The target is Stage 0 sporulation protein A homolog.

Target sequence: MIHVLIVDDSVFSQKVTANLLKKVMQGEVIEISFASDGEEGLEKFRNLKPDFIFIDLLMPKLSGAELVRIVQKEGGSGVVVVTADVQKSVREEIEAQNVLAFVNKPLNDEKMRLLCDRMIKDDKNGSGMLSL

Starting minibinder sequence: SLSEAEEAEIRAVEVKNQIELLKNMKEEGSPAEEKKALLSELSIKHLEALAKMAREQGLPDLEAYGREVLPKHKAEEAAAQ

Every structure and every effect on binding described here is a computed prediction, not a laboratory measurement.

Does predicted affinity improve with lysine in place of the binder's Glu20, arginine in place of Glu34 and phenylalanine in place of Leu38? In the starting design, our first baseline, Glu20 grazes target Asn19 and Lys23, Glu34 forms a salt bridge with target Lys15, and Leu38 rests against target Val11, Phe12 and Lys15. No, predicted affinity drops sharply, and no reliable pose emerges. Two new positive charges near target lysines may be repelled, though the bulkier ring could also be responsible.

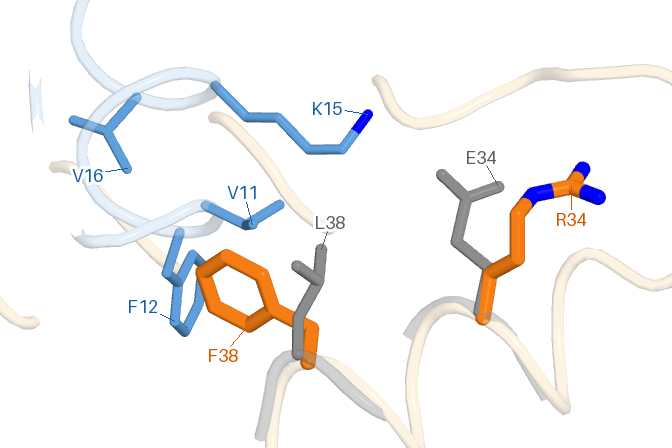
Phenylalanine in place of Leu38 and arginine in place of Glu34, overlaid on the baseline pose, with old side chains gray, new ones orange and target Val11, Phe12, Lys15 and Val16 blue. Throughout, dashed lines are the polar contacts of just the one model drawn; the description keeps to bonds found in a majority of the models.

Is a mutant with alanine in place of Leu2 and glutamine in place of Leu21 expected to bind more tightly than the baseline? Binder Leu2, in a loop, only brushes target Asp85, while Leu21 on helix 1 nestles among target Phe12, Lys15, Val16 and Asn19. No, it is predicted to bind far less tightly, with no dependable placement. A polar amide probably suits that largely greasy patch poorly, although the two swaps are not separated.

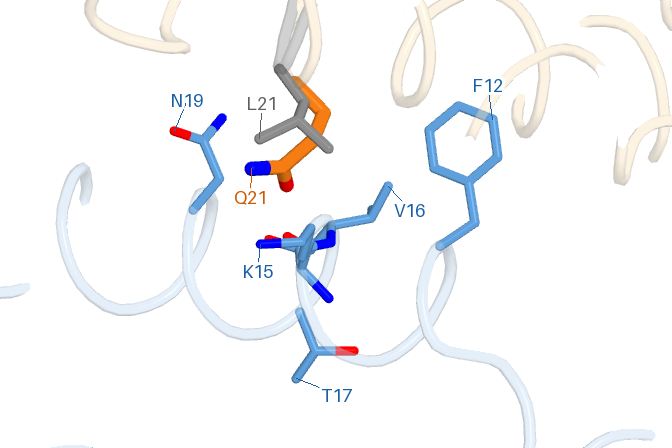
Glutamine in place of Leu21, overlaid on the baseline pose beside target Phe12, Lys15, Val16 and Asn19.

Is computed binding enhanced by isoleucine in place of Glu20, lysine in place of Leu22 and phenylalanine in place of Leu42? Binder Glu20 skims target Asn19 and Lys23, and both leucines lean on target Phe12. No, modelled binding is greatly diminished, and the pose is uncertain. Adding charge and bulk around the target's aromatic ring may spoil its hydrophobic surroundings.

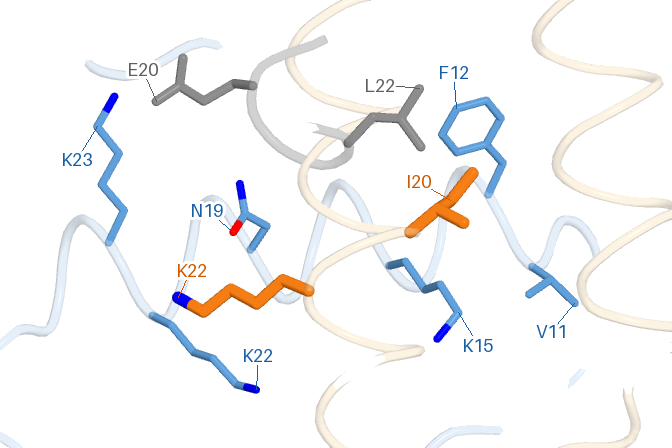
Isoleucine in place of Glu20 and lysine in place of Leu22, overlaid on the baseline pose near target Phe12, Asn19 and Lys23.

Can you tell me whether predicted affinity improves with tyrosine in place of Leu21, aspartate in place of Glu34 and methionine in place of Glu41? Binder Leu21 fills the patch around target Val16, Glu34 pairs with target Lys15, and Glu41 on helix 2 hydrogen-bonds to target Ser10 and the Phe12 backbone. No, computed affinity drops steeply, leaving no convincing complex. Any of the three could contribute: tyrosine is larger, aspartate has less reach, and methionine cannot replace a carboxylate's hydrogen bonds.

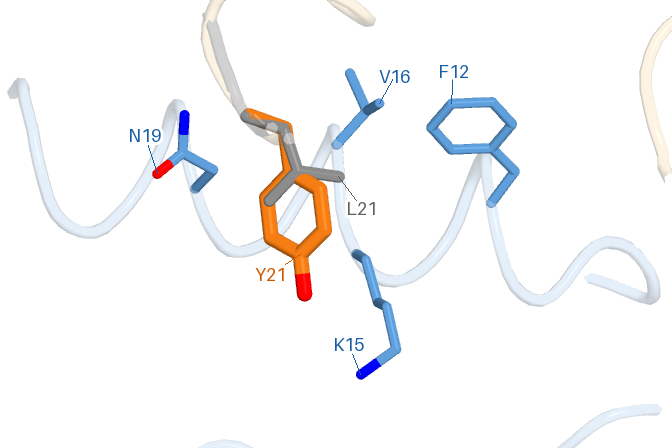
Tyrosine in place of Leu21, overlaid on the baseline pose beside target Phe12, Lys15, Val16 and Asn19.

Is the binder expected to hold more tightly with aspartate in place of Gln18 and lysine in place of Leu42? Both original residues lie against target Phe12. No, the predicted hold is much looser, and no pose can be trusted. Charged groups prefer water, so they plausibly make poor covering for this ring.

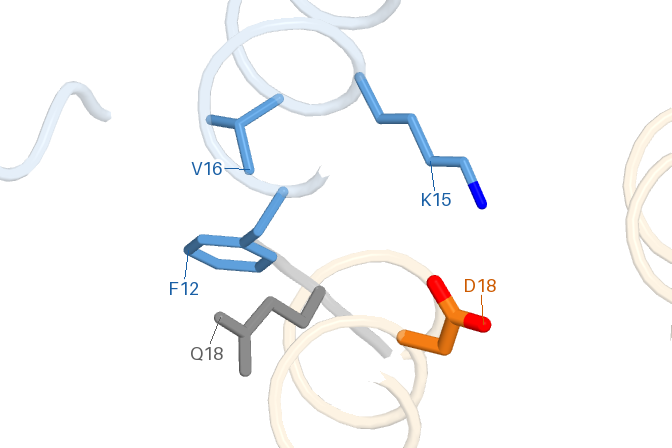
Aspartate in place of Gln18, with target Phe12, Lys15 and Val16.

Is modelled binding enhanced by alanine in place of Glu76, a helix 4 residue with no lasting target contact? No, predicted binding is essentially unaltered, and the baseline stays. Alanine makes no lasting contact either, suggesting that this side chain matters little.

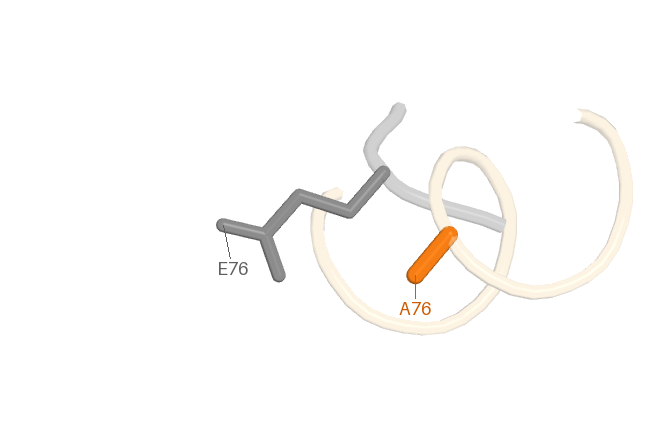
Alanine in place of Glu76, with no target residue close enough to draw.

Would computed affinity improve with serine in place of Asn17, tryptophan in place of Gln18 and glutamine in place of Leu21? Binder Asn17 touches target Val16 and hydrogen-bonds to the backbone of target Leu107, while Gln18 and Leu21 both meet target Phe12. No, expected affinity drops heavily, with no credible pose. Serine may be too short for the hydrogen bond, but this mutant also shares its glutamine swap with an earlier loser.

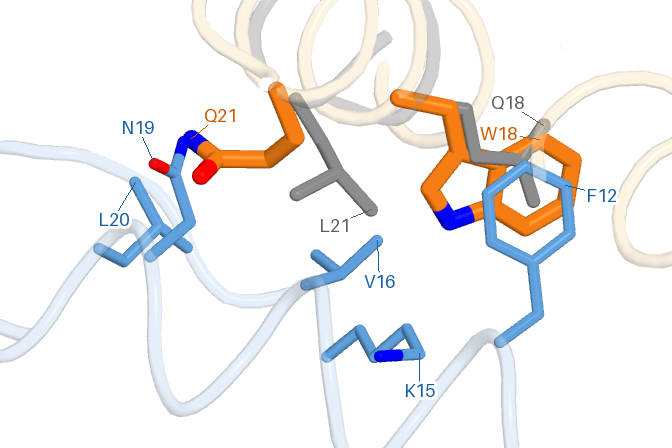
Glutamine in place of Leu21 and tryptophan in place of Gln18, overlaid on the baseline pose near target Phe12, Lys15, Val16 and Asn19.

Is a mutant with alanine in place of Ile44 and phenylalanine in place of Leu50 expected to bind more tightly? Both positions lie on binder helix 3, without steady target contacts. Yes, it is predicted to bind more tightly, and it becomes the baseline. Neither new residue engages the target, but binder Leu39 now settles against target Phe12. Perhaps repacking within the binder presents helix 2 better, through either swap or both.

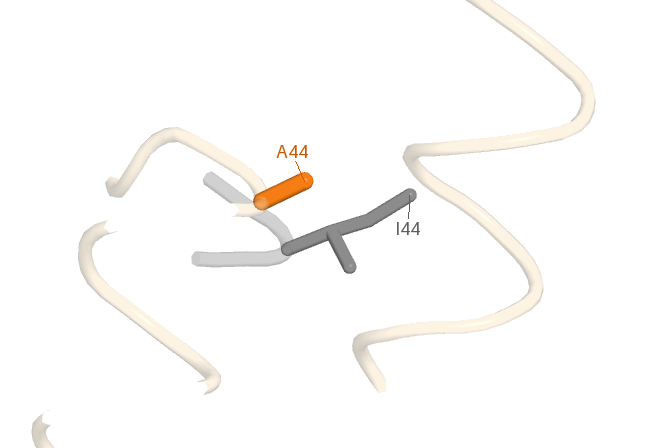
Alanine in place of Ile44, with no target residue in drawing range.

Is predicted binding enhanced by phenylalanine in place of Ile10 and glutamate in place of Leu21? Binder Ile10 sits on target Pro106, and Leu21 occupies the patch around target Phe12 and Val16. No, computed binding is diminished. The binder adopts a different pose, in which Phe10 has no steady partner and Glu21 meets target Pro106 and Leu107, hydrogen-bonding to the latter's backbone. The leucine's old site may be inhospitable to a charge.

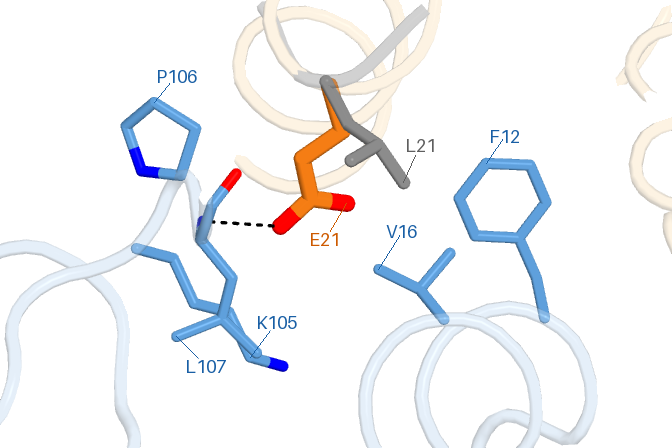
Glutamate in place of Leu21, with the old binder overlaid on the new pose near target Phe12, Val16, Pro106 and Leu107.

Could you say whether isoleucine in place of Leu21, alone, improves modelled affinity? The leucine contacts target Phe12, Lys15, Val16 and Asn19. No, predicted affinity drops a long way. The pose shifts, putting Ile21 against target Val16 and Pro106. Binder Glu20, Leu38 and Glu41 gain contacts with target Pro106, Val16 and Val11 respectively, but binder Ile10 and Val13 leave that proline, and Asn17 leaves target Val16. Isoleucine is similarly greasy but branches nearer the backbone, so shape appears to matter here.

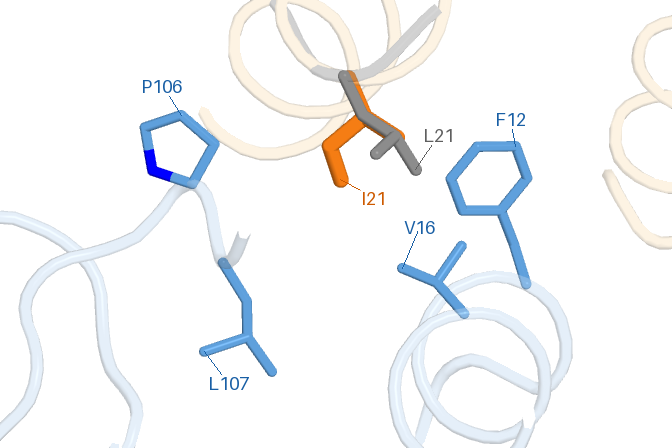
Isoleucine in place of Leu21, with the old binder overlaid on the new pose near target Phe12, Val16, Pro106 and Leu107.

Does threonine in place of the binder's Lys23 give tighter predicted binding? This helix 1 lysine has no regular partner on the target. Yes, modelled binding is tighter, and the swap joins the baseline. Threonine has no such partner either, but neighbouring Asn24 gains a hydrogen bond to target Asn19. A small local adjustment of the helix may be the cause.

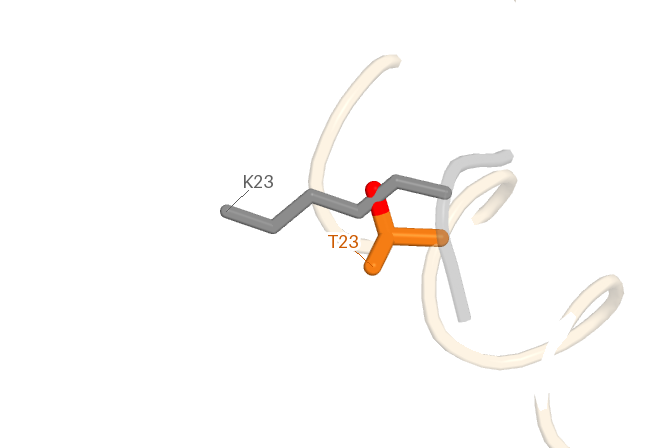
Threonine in place of binder Lys23, with no target residue near enough to show.

Is computed binding enhanced by serine in place of Ala64, asparagine in place of His73 and isoleucine in place of Lys74? All three sit on binder helix 4, and none consistently touches the target. No, predicted binding is severely diminished, and the binder cannot be placed with confidence. Interface contacts do not explain this loss.

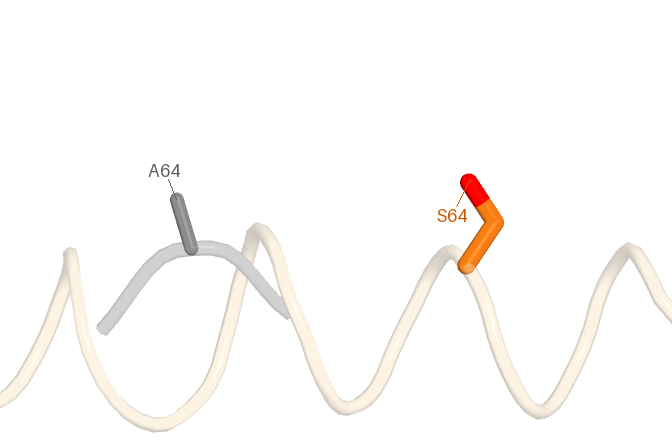
Serine in place of Ala64, overlaid on the baseline pose, with no target residue in range.

Does predicted affinity improve with lysine in place of Glu27, serine in place of Ala64 and alanine in place of Glu76? These residues, on binder helices 1 and 4, lack steady target contacts. No, computed affinity is about level, so we keep the baseline. The replacements also stay off the target, and Ser64 now looks an unlikely sole cause of the previous loss.

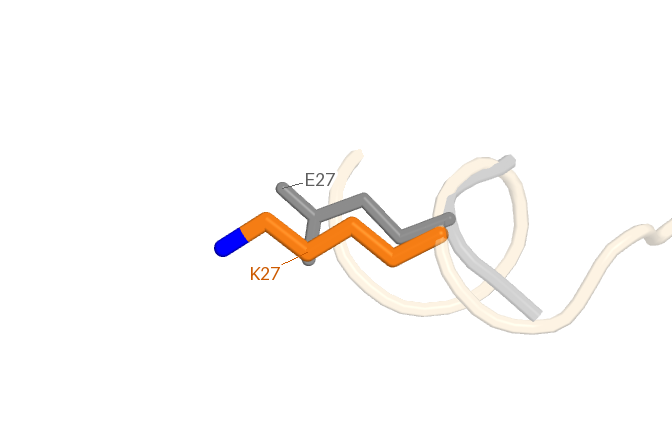
Lysine in place of Glu27, with no target residue close enough to draw.

Is a mutant with lysine in place of Arg55 and alanine in place of Glu76 predicted to bind more tightly? Neither the helix 3 arginine nor the helix 4 glutamate keeps contact with the target. No, it is expected to bind less tightly. The new residues make no lasting contacts that would explain why. Since the alanine swap is neutral in an earlier baseline, suspicion falls on losing Arg55.

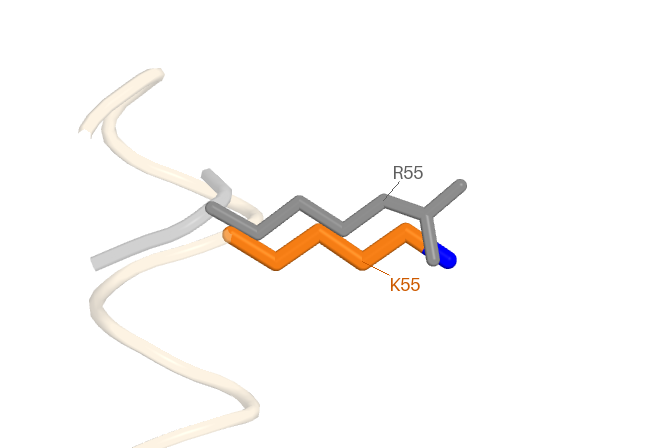
Lysine in place of Arg55, with no target residue in drawing range.

Is predicted binding enhanced by tyrosine in place of Glu14 and proline in place of Glu20? Binder Glu14 grazes target Pro106, and in this baseline Glu20 forms a salt bridge with target Lys23 while lying near the like charge of target Asp109. No, modelled binding is much diminished, with no reliable pose. Proline cannot keep the bridge and may distort helix 1, though the bulky tyrosine could contribute.

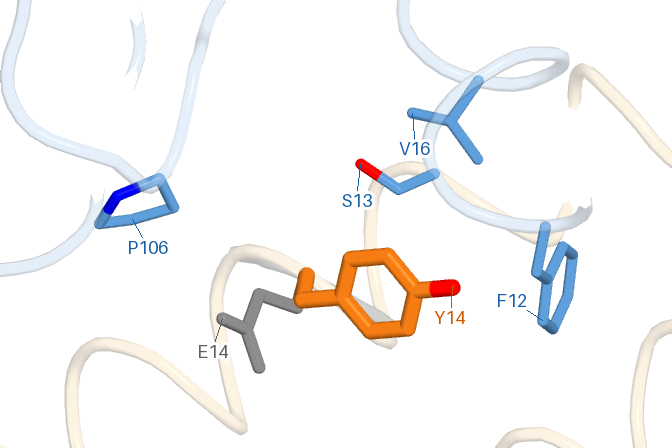
Tyrosine in place of Glu14, overlaid on the baseline pose near target Phe12, Ser13, Val16 and Pro106.

Can you tell me whether computed affinity improves with asparagine in place of His73, isoleucine in place of Lys74 and alanine in place of Glu76? None of these helix 4 residues holds on to the target. No, predicted affinity drops sharply, and the pose is again uncertain. Contacts offer no reason, but notice that two heavy losses now share the swaps at binder positions 73 and 74.

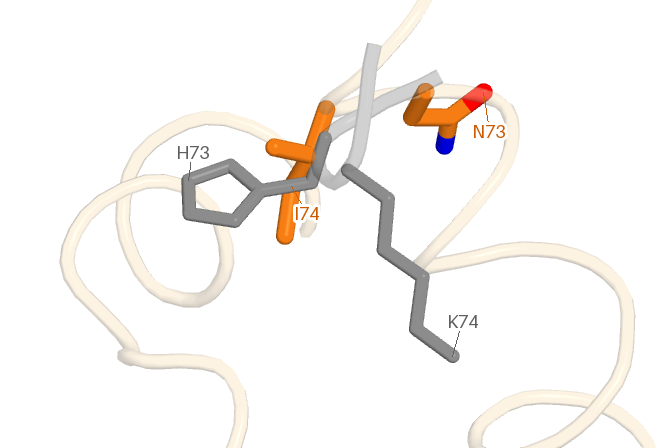
Asparagine in place of His73 and isoleucine in place of Lys74, overlaid on the baseline pose, with no target residue in range.

Is the binder expected to hold more tightly with only isoleucine in place of Lys74, a residue without steady target contact? No, it is predicted to bind far less tightly, and no convincing complex forms. This swap alone is therefore enough to account for both heavy losses on helix 4. The lysine may support the binder's own fold, although the interface cannot tell us that.

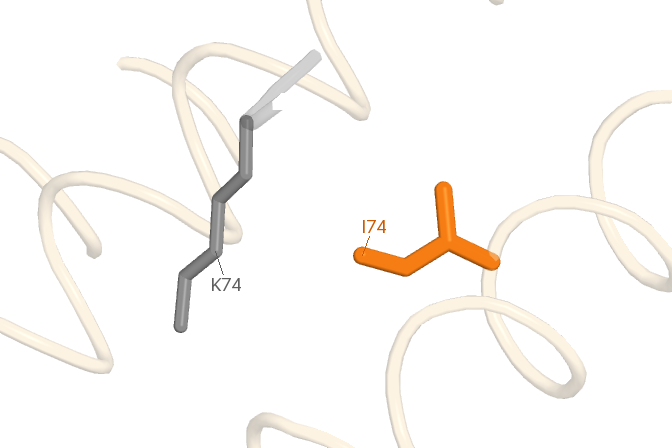
Isoleucine in place of Lys74, overlaid on the baseline pose, with no target residue near enough to show.

Is modelled binding enhanced by leucine in place of Lys26, isoleucine in place of Ala51 and asparagine in place of His73? These lie on binder helices 1, 3 and 4, all without lasting target contacts. Yes, predicted binding is enhanced, and all three swaps enter the baseline. The new residues also stay off the target. The added hydrophobic side chains might firm up the fold, but no single swap can take the credit.

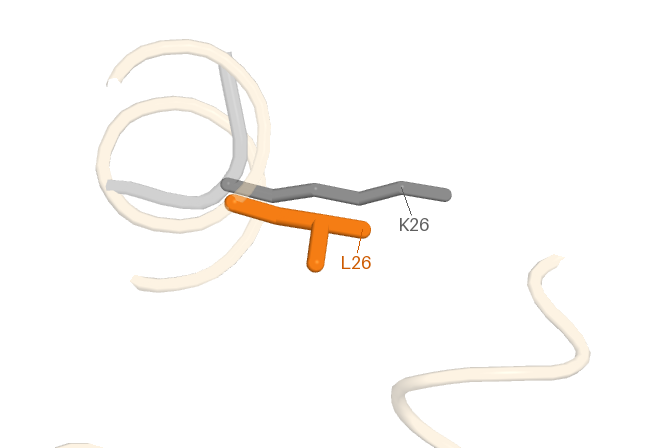
Leucine in place of Lys26, with no target residue close enough to draw.

That mutant is the best design overall, with predicted binding far better than at the start. It carries Thr23, Leu26, Ala44, Phe50, Ile51 and Asn73.

Final sequence: SLSEAEEAEIRAVEVKNQIELLTNMLEEGSPAEEKKALLSELSAKHLEAFIKMAREQGLPDLEAYGREVLPKNKAEEAAAQ

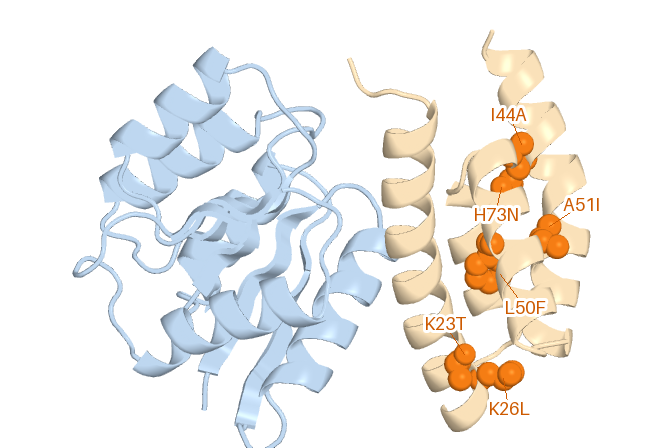
The whole final complex, with the target pale blue, the binder pale orange and side chains that differ from the start as orange spheres.

So what does this target want from a binder? The predictions favor a mostly hydrophobic cradle for target Phe12, built from binder Leu21, Leu22, Leu38, Leu39 and Leu42, with Gln18 alongside. The case for leucine is clearest at position 21, where even isoleucine fares badly. Nearby, the aliphatic side chains of binder Ile10 and Val13 cover target Pro106.

Around this core, the favored design uses binder amides for hydrogen bonds: Asn17 to the backbone of target Leu107, and Asn24 to target Asn19. Its acidic Glu20 and Glu34 pair with target Lys23 and Lys15 respectively, while Glu41 hydrogen-bonds to target Ser10 and the backbone of target Val11 and Phe12. These preferences are less certain, since none is tested alone.

The predictions argue against charged swaps in the cradle, positive charges facing the target's lysines, proline within helix 1 and isoleucine at binder position 74, though only the last of these is isolated. They favor keeping the contact residues and seeking gains in the supporting scaffold, where every retained swap lies, while remembering that a position off the interface can still matter greatly.